# Designing a minibinder for D-aminoacyl-tRNA deacylase

The target is D-aminoacyl-tRNA deacylase from an unclassified Candidatus Stahlbacteria organism: MIAVVQRVKEAYCSVDGKIVSRIGNGLLILIGVEKSDTIENVDRLAEKCVYLRCFGDNKGKMSLSLMDVGGECMVISQVTLLAGTSKGRRPDFSRASSPSSASEFYHKFIDAIKGYDISVKKGVFGAHMQIGLINDGPVTLILEG

The starting binder has 63 residues: GDEAEAYAELIAEIIKREARKAAEKGDEFEATFKLLSASEDGNRVTLTYEFNGQEMRQTMILQ

Predicted complex (target, then binder):
């Protein structure tokens, strides 16, 4: 399972020009579910995200986690996130999970983060979404579970 | 303007660097970044781009 993590002052998800979810200070997380993913991968990635030291302390050192600052989390499942170009021009989705399996692991990932008592907002699985954010940084990381 | 171009380059470079780190761990993650538009409004720089097919609207507030 792969996560693209961005530190935000705010983020939103919109579908058909309407906002369906919004967060303030925290993390925007785009996840891709792989065919080989297990619950252990989900739990490990969730732990990595909530303990990631990417928030500044009073001295500007990135020493604080989402847990430490009491931030929110927005989790977006993106099927195309694991698209490879395979040396060609066509996307290759061979490593991506099926839609039903991806939806299951997406919700398990959300539940895992909620288990840390983190406020979690989500997108609409399978919808054509527009994702907006105000950078807090920028700070962008790719994590693996 | 110059701020929007600098912000677009910064985001693209961060994404490419992080994708390379993931790929070196054997995850075969490839990042594609396609800038669609960039604008400046006062102290705000806003990019609209696609990242691996996901449309993103991303703002940096300059101080």

At the site, the binder's third strand pairs with the target strand running from Ile131 to Asn135. The binder's first helix lies across the target's Pro138, Thr140 and Ile142, and the loop after that helix approaches the target's Ile2, Glu34, Arg95 and Glu144.

All structures and outcomes here are computed predictions, untested by experiment. Each mutant is compared with the parent sequence, meaning the best design so far, and its mutations are carried forward only if it improves on that parent.

## Leucine in place of Gln58, histidine in place of Thr59

In the binder's third strand, Gln58 hydrogen-bonds to the target's Gln6 and Asn135, while Thr59 pairs with the target's backbone and touches its Ile134. Do leucine and histidine here loosen the binder's hold?

Yes, the predicted hold is far weaker, and no reliable bound arrangement emerges. Leucine cannot form glutamine's side-chain hydrogen bonds, but either mutation could be responsible.

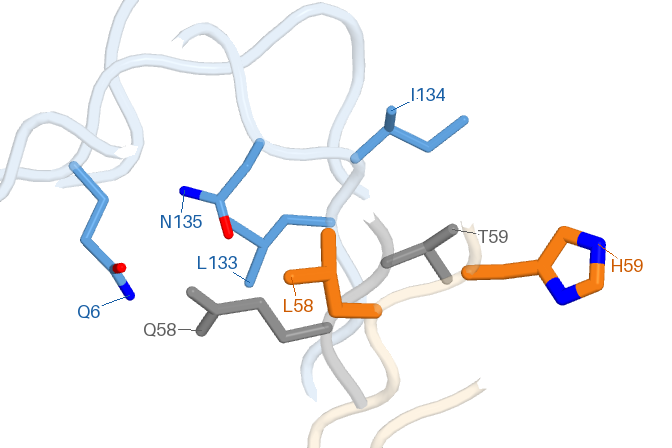
Binder Leu58 and His59, laid onto the parent's pose, near target Gln6, Ile134 and Asn135, with old side chains gray, new ones orange and target residues blue. Throughout, dashed lines are the polar contacts of just the one model drawn; the discussion ignores those that don't recur across predictions.

## Asparagine in place of Ile14, tyrosine in place of Thr32

The binder's helical Ile14 rests on the target's Pro138 and Thr140, and its loop residue Thr32 grazes the target's Thr85. With asparagine and tyrosine there, how does binding compare?

It is predicted to be weaker. Tyr32 gains hydrogen bonds to target Thr85, but Asn14 keeps only a faint contact with target Pro138. The lost nonpolar packing may outweigh the gain.

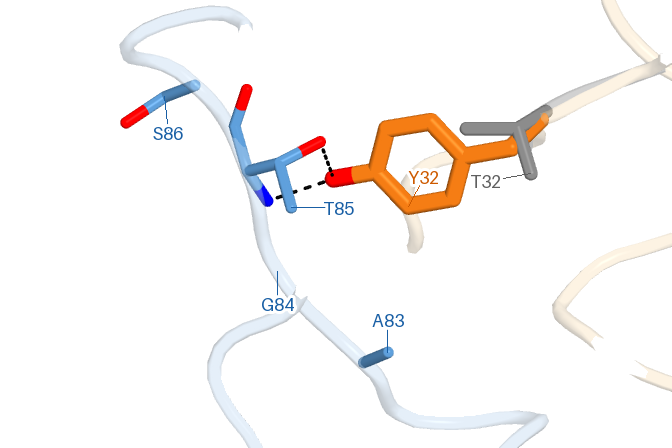
Tyrosine in place of binder Thr32, beside target Gly84 and Thr85.

## Proline in place of Glu30

Glu30, in a binder loop, lies against the target's Gly84. Does proline make a weaker or stronger partner?

Weaker, the prediction suggests. Pro30 touches both Ala83 and Gly84 of the target, so the contacts do not explain the decline.

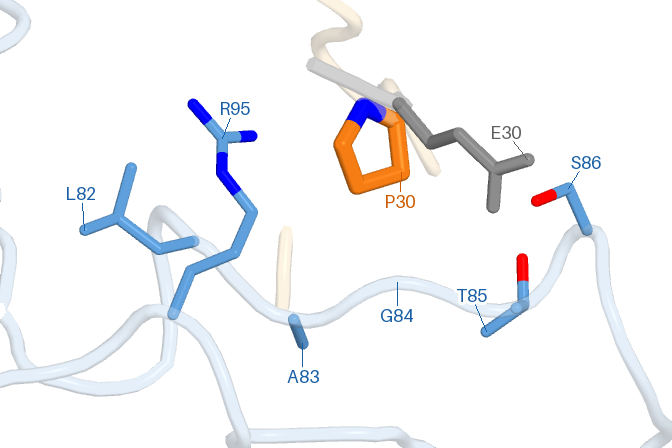
Proline in place of binder Glu30, near target Ala83 and Gly84.

## Tyrosine in place of Leu10

Leu10, on the binder's helix, meets the target's Pro138. Does tyrosine reduce the hold?

Yes, the modelled hold is reduced. Tyr10 still reaches target Pro138, but binder Ile14 no longer does. The larger ring may crowd this shared patch.

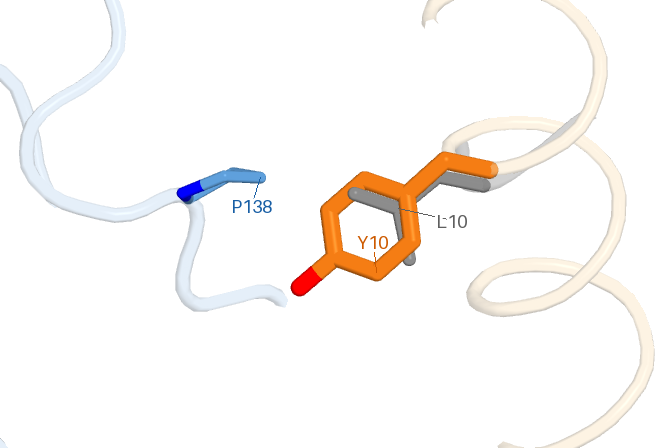
Tyrosine in place of binder Leu10, with target Pro138.

## Methionine in place of Ala19, leucine in place of Glu30

The binder's helical Ala19 just brushes the target's Ile142, and its Glu30 contacts the target's Gly84. How does a mutant with methionine and leucine at these positions bind?

Far more weakly, by prediction. Its placement is too uncertain to read contacts from, and neither mutation can be singled out.

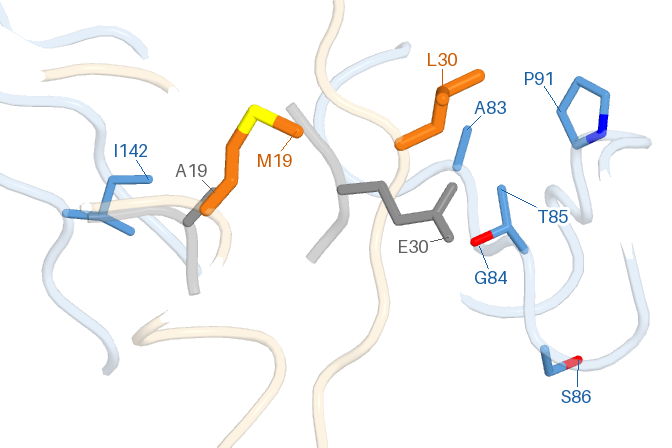
Binder Met19 and Leu30, with target residues including Gly84 and Ile142.

## Glutamate in place of Asp27

The binder's loop residue Asp27 forms a salt bridge with the target's Arg95 but sits near the target's like-charged Glu34 and Glu144. Is the glutamate mutant a weaker or stronger partner?

It is predicted to be weaker. Glu27 reaches target Ile2 but loses the salt bridge. It probably keeps the repulsion without the compensating attraction.

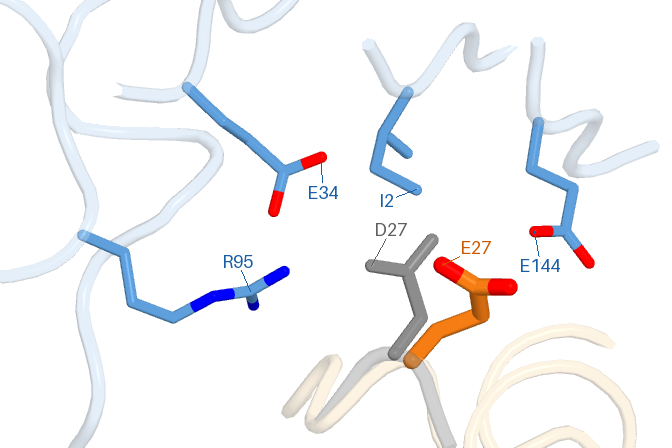
Glutamate in place of binder Asp27, among target Ile2, Glu34, Arg95 and Glu144.

## Tyrosine in place of Ala19

The binder's Ala19 makes only a glancing contact with the target's Ile142. Does tyrosine loosen the hold?

Yes, the computed hold is looser. Tyr19 settles against target Ile142 and hydrogen-bonds to the backbone of target Leu81, but binder Phe29 loses contact with that leucine. The bulky ring may disturb packing that already fits.

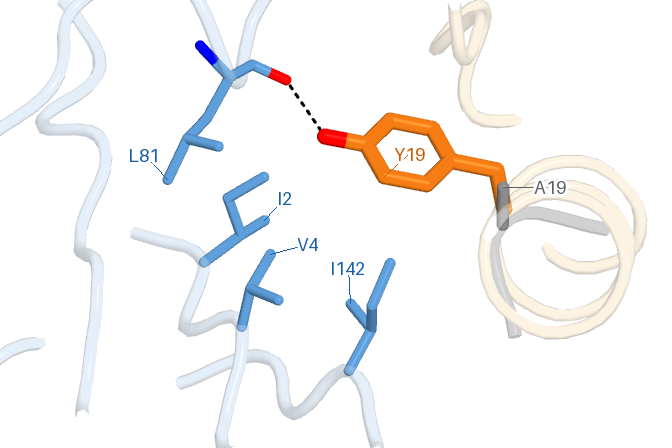
Tyrosine in place of binder Ala19, near target Leu81 and Ile142.

## Tyrosine in place of Asp27, proline in place of Glu28

The binder's Asp27 lies among the target's Glu34, Glu144 and Arg95, and the backbone of binder Glu28 hydrogen-bonds to that arginine. How do tyrosine and proline here affect binding?

The mutant is predicted to bind far more tightly and becomes the parent sequence. Tyr27 lies against the target's Ile2, Glu34 and Glu144, hydrogen-bonding to Glu34 and the backbone of Met1. Pro28 keeps the bond to target Arg95. Relief of charge repulsion and a stiffer loop may both contribute.

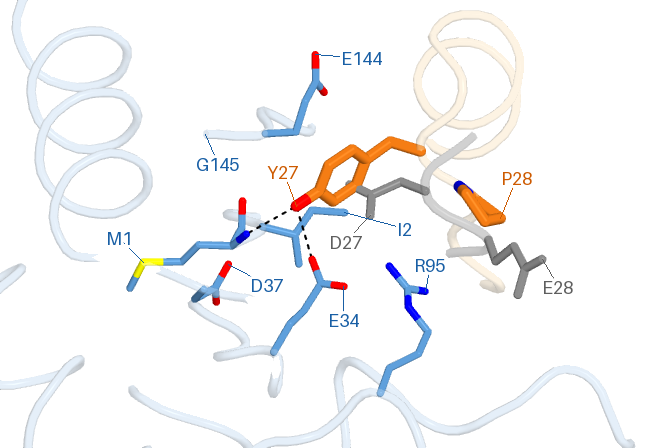
Binder Tyr27 and Pro28, with target Met1, Ile2, Glu34, Arg95 and Glu144.

## Methionine in place of Thr59

The binder's Thr59 pairs with the backbone of the target's Leu133 and Asn135 and touches its Ile134. Does methionine make a weaker or stronger partner?

A weaker one, in the prediction. Strand pairing survives, but binder residues 59 and 61 both leave target Ile134, and binder Gln58 loses its bond to target Gln6. A long, flexible side chain may suit this strand poorly.

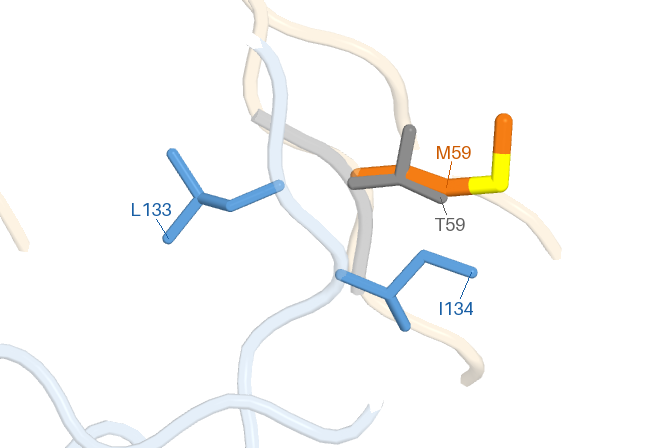
Methionine in place of binder Thr59, beside target Leu133 and Ile134.

## Isoleucine in place of Thr59

The parent's Thr59 rests against the target's Ile134. Does isoleucine reduce the hold?

No, the predicted hold is about the same, so threonine stays. Ile59 preserves the pairing and the contact with target Ile134, although binder Gln58 again loses target Gln6. Both threonine and isoleucine branch next to the backbone, a strand-friendly shape that may matter more here than the hydroxyl.

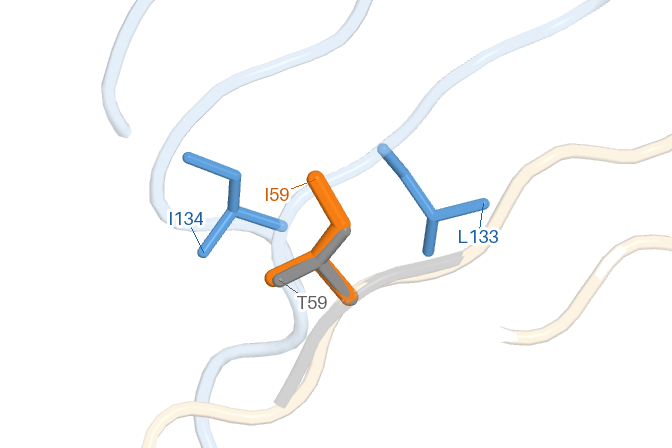
Isoleucine in place of binder Thr59, beside target Leu133 and Ile134.

## Tyrosine in place of Ile15

Ile15, on the binder's helix, hardly reaches the target's Ile142. How does the tyrosine mutant bind compared with its parent?

More tightly, by prediction, and Tyr15 is carried forward. It lies against target Thr140 and hydrogen-bonds to target Gln6. A ring with a polar tip seems suited to spanning this gap.

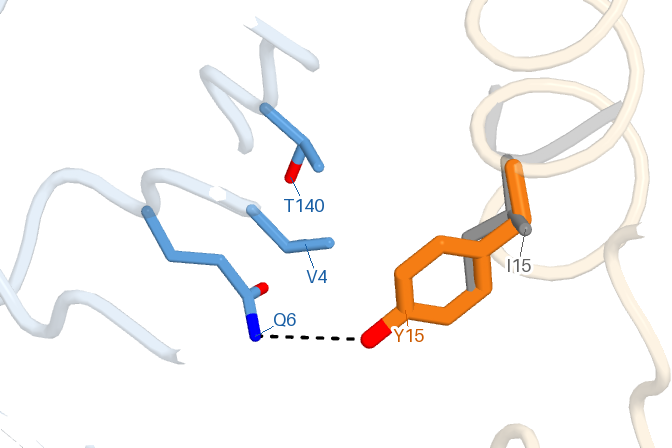
Tyrosine in place of binder Ile15, with target Val4, Gln6 and Thr140.

## Isoleucine in place of Arg17

The binder's helical Arg17 skims the target's Thr140. Is the isoleucine mutant a weaker or stronger partner?

Apparently neither: predicted binding is similar, and arginine stays. Ile17 makes no lasting target contact, suggesting that this position contributes little.

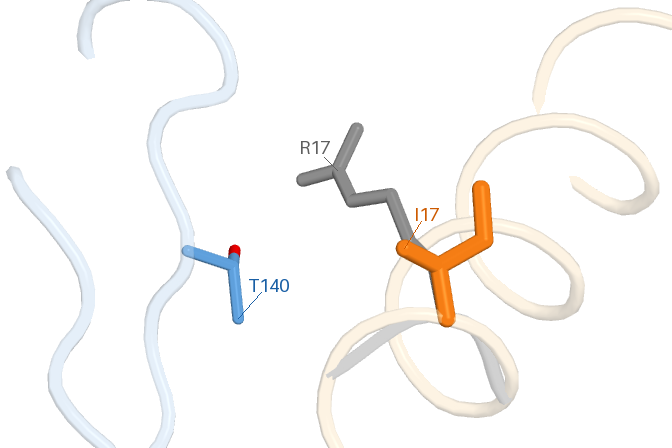
Isoleucine in place of binder Arg17, with target Thr140.

## Arginine in place of Lys25, asparagine in place of Thr32

The binder's helical Lys25 now forms a salt bridge with the target's Glu144, and its Thr32 grazes the target's Thr85. Do arginine and asparagine loosen the hold?

No, the predicted hold becomes firmer, and both join the parent sequence. Arg25 keeps the salt bridge and adds a hydrogen bond to the backbone of target Ile142, while Asn32 hydrogen-bonds to target Thr85. Either new bond could account for the gain.

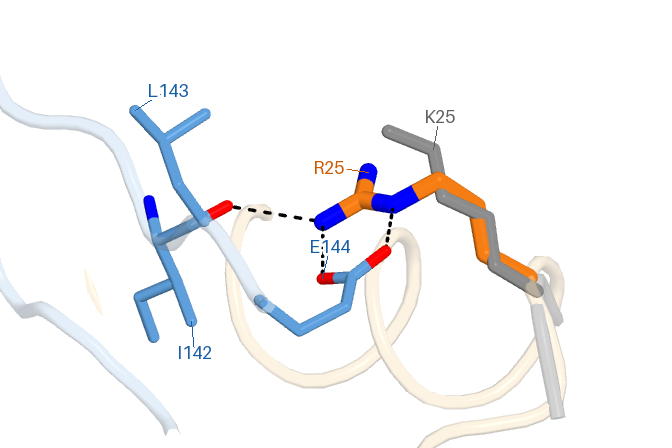
Arginine in place of binder Lys25, near target Ile142 and Glu144.

## Isoleucine in place of Leu10, aspartate in place of Glu18

On the binder's helix, Leu10 touches the target's Pro138, while Glu18 lies along the target's Thr140 to Ile142 and hydrogen-bonds to the backbone of Ile142. How does binding compare with isoleucine and aspartate there?

It is predicted to be far weaker. Ile10 has no stable target contact, and Asp18 only touches target Ile142, without the hydrogen bond. Both substitutions look conservative, but both may fall short in reach.

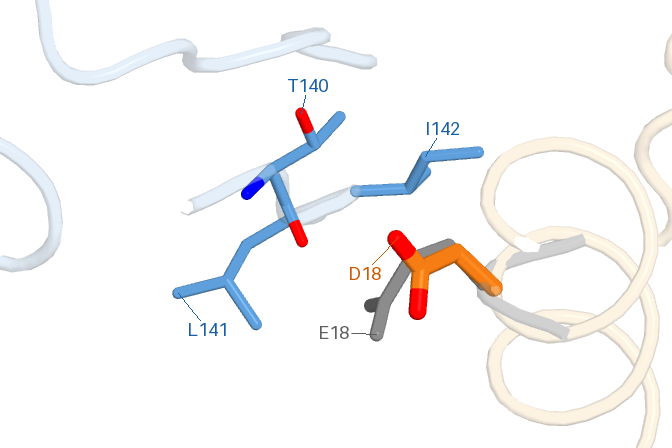
Aspartate in place of binder Glu18, beside target Thr140, Leu141 and Ile142.

## Arginine in place of Tyr15, phenylalanine in place of Tyr27

The binder's Tyr15 contacts the target's Gln6 and Thr140, and its Tyr27 hydrogen-bonds to the target's Met1 and Glu34. Do arginine and phenylalanine make a weaker or stronger partner?

A far weaker one, as modelled. Arg15 still bonds to target Gln6 but leaves Thr140. Phe27 retains its packing on target Ile2 and Glu144 but, lacking a hydroxyl, loses both hydrogen bonds. Either loss may matter.

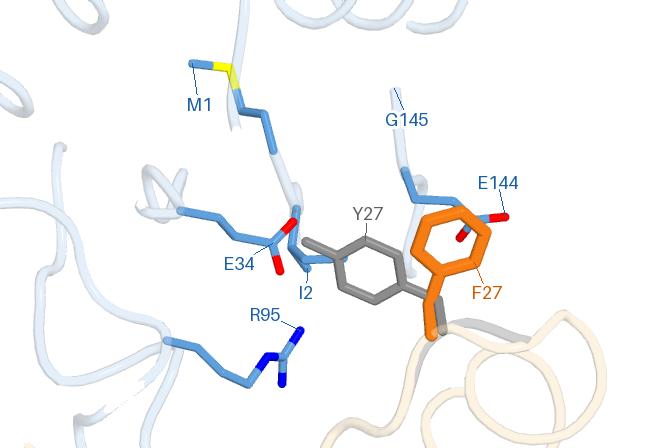
Phenylalanine in place of binder Tyr27, near target Met1, Ile2, Glu34 and Glu144.

## Tryptophan in place of Leu10, tyrosine in place of Thr59

The binder's Leu10 meets the target's Pro138, and its Thr59 pairs with the target's Leu133 and Asn135. Do tryptophan and tyrosine reduce the hold?

Yes, the expected hold is reduced. Trp10 stays on target Pro138 and Tyr59 gains a hydrogen bond to target Tyr12. However, binder residues 7 and 59 both lose their bonds to target Asn135, so the added bulk may unsettle this end of the interface.

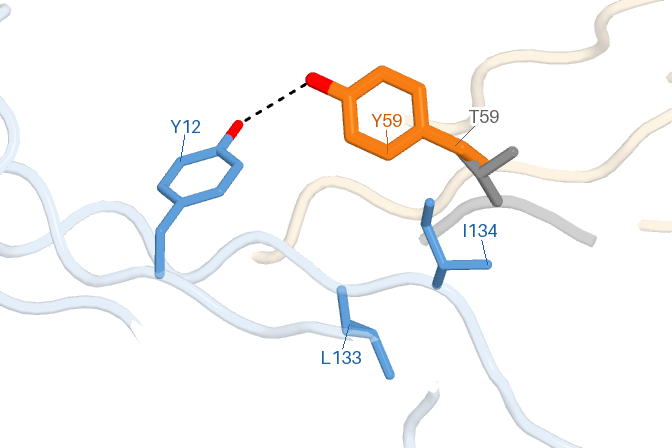
Tyrosine in place of binder Thr59, with target Tyr12, Leu133 and Ile134.

## Valine in place of Gln58, glutamine in place of Thr59

The binder's Gln58 bonds to the target's Gln6 and Asn135, and its Thr59 touches the target's Ile134. How does the mutant with valine and glutamine bind?

More weakly than its parent, by prediction. Gln59 keeps threonine's contacts, but Val58 touches only target Leu133, and binder Tyr15 loses its bond to target Gln6. The broken polar network is a plausible cause, though neither mutation is tested alone.

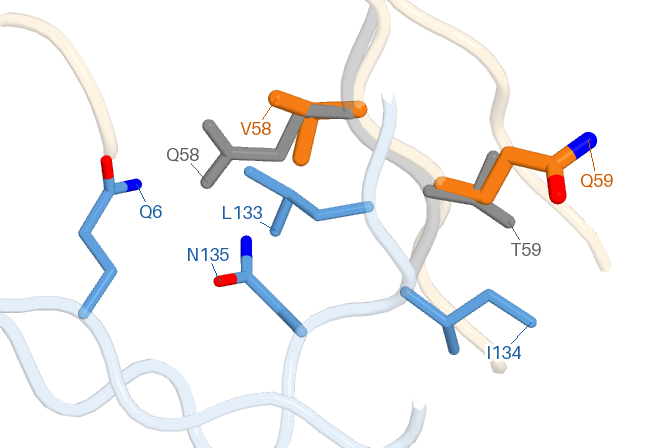
Binder Val58 and Gln59, near target Gln6, Leu133, Ile134 and Asn135.

## Isoleucine in place of Asn52

Asn52, in a binder loop, hydrogen-bonds to the target's Thr80 through its own backbone and to the backbone of the target's Leu81. Does isoleucine make a weaker or stronger partner?

Weaker, the prediction indicates. Ile52 touches both target residues but loses the bond to Leu81, and binder Phe51 also leaves that leucine. The small amide probably helps position this turn.

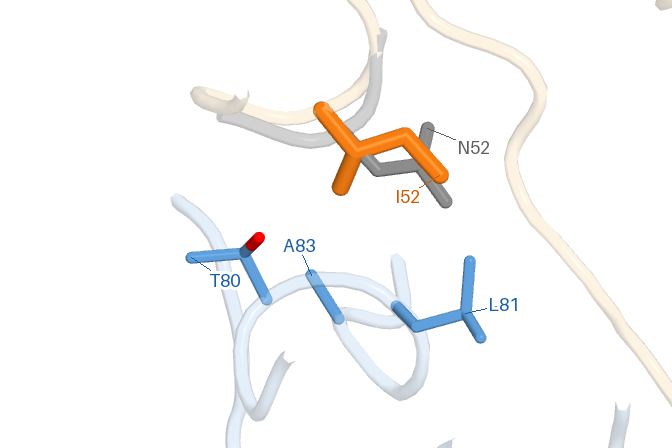
Isoleucine in place of binder Asn52, beside target Thr80 and Leu81.

## Phenylalanine in place of Glu18, glycine in place of Arg57

The binder's Glu18 bonds to the backbone of the target's Ile142, and its Arg57 pairs with the target's Ile131 and Leu133. Do phenylalanine and glycine loosen the hold?

Yes, the predicted hold is far looser. Gly57 maintains the pairing, but the binder shifts: Phe18 moves to the target's Ile2, Ala3 and Val4, and the helix leaves target Pro138. The ring may displace the helix, and glycine may also destabilize the strand.

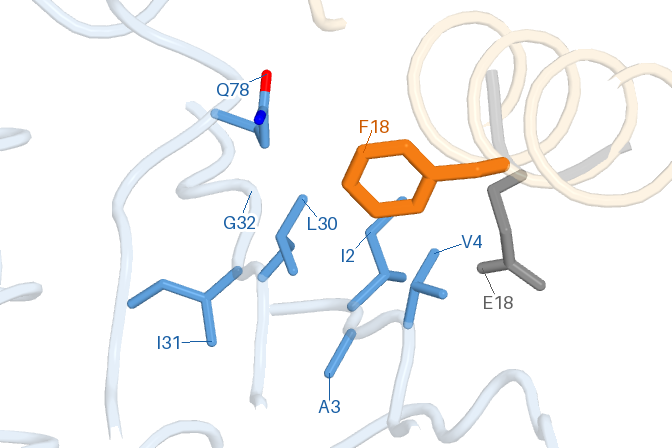
Phenylalanine in place of binder Glu18, with the old binder laid onto the new pose, near target Ile2, Ala3 and Val4.

## The overall best design

The best design carries Tyr15, Arg25, Tyr27, Pro28 and Asn32. Its interface is modelled with confidence, and it is predicted to bind far better than the starting binder.

Its sequence is: GDEAEAYAELIAEIYKREARKAAERGYPFEANFKLLSASEDGNRVTLTYEFNGQEMRQTMILQ

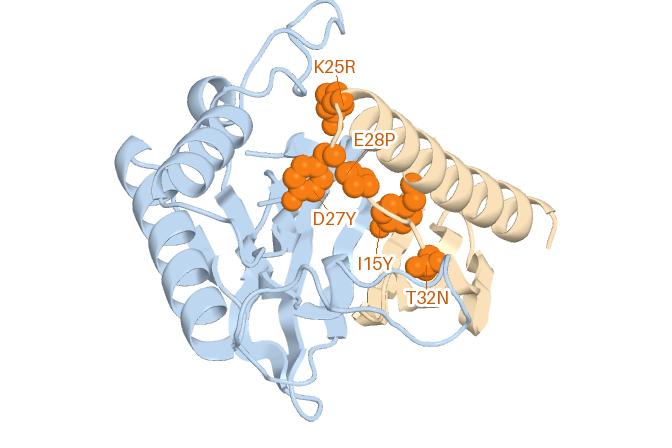
The final complex, with the target pale blue, the binder pale orange and the side chains that differ from the start as orange spheres.

## What this target wants from a binder

The predictions favor a binder strand that pairs with the target's Ile131 to Asn135, with glutamine at binder position 58 and threonine or isoleucine at 59. In the nearby turn, they favor Asn52 against the backbone of target Leu81.

On the binder's helix, they favor medium-sized nonpolar side chains, Leu10 and Ile14, over target Pro138, and Tyr15 reaching target Gln6 and Thr140. Glu18 and Arg25 supply hydrogen bonds to the backbone of target Ile142, with Arg25 also meeting target Glu144. In the following loop, they favor Tyr27 together with Pro28 beside the target's acidic Glu34 and Glu144, and Asn32 near target Thr85, though each of these arrives as one of a pair of mutations.

The predictions argue against an acidic residue at binder position 27, large rings at 10 or 19, proline at 30, and trading polar anchors for nonpolar side chains. A new contact is a poor bargain when it costs neighboring residues theirs.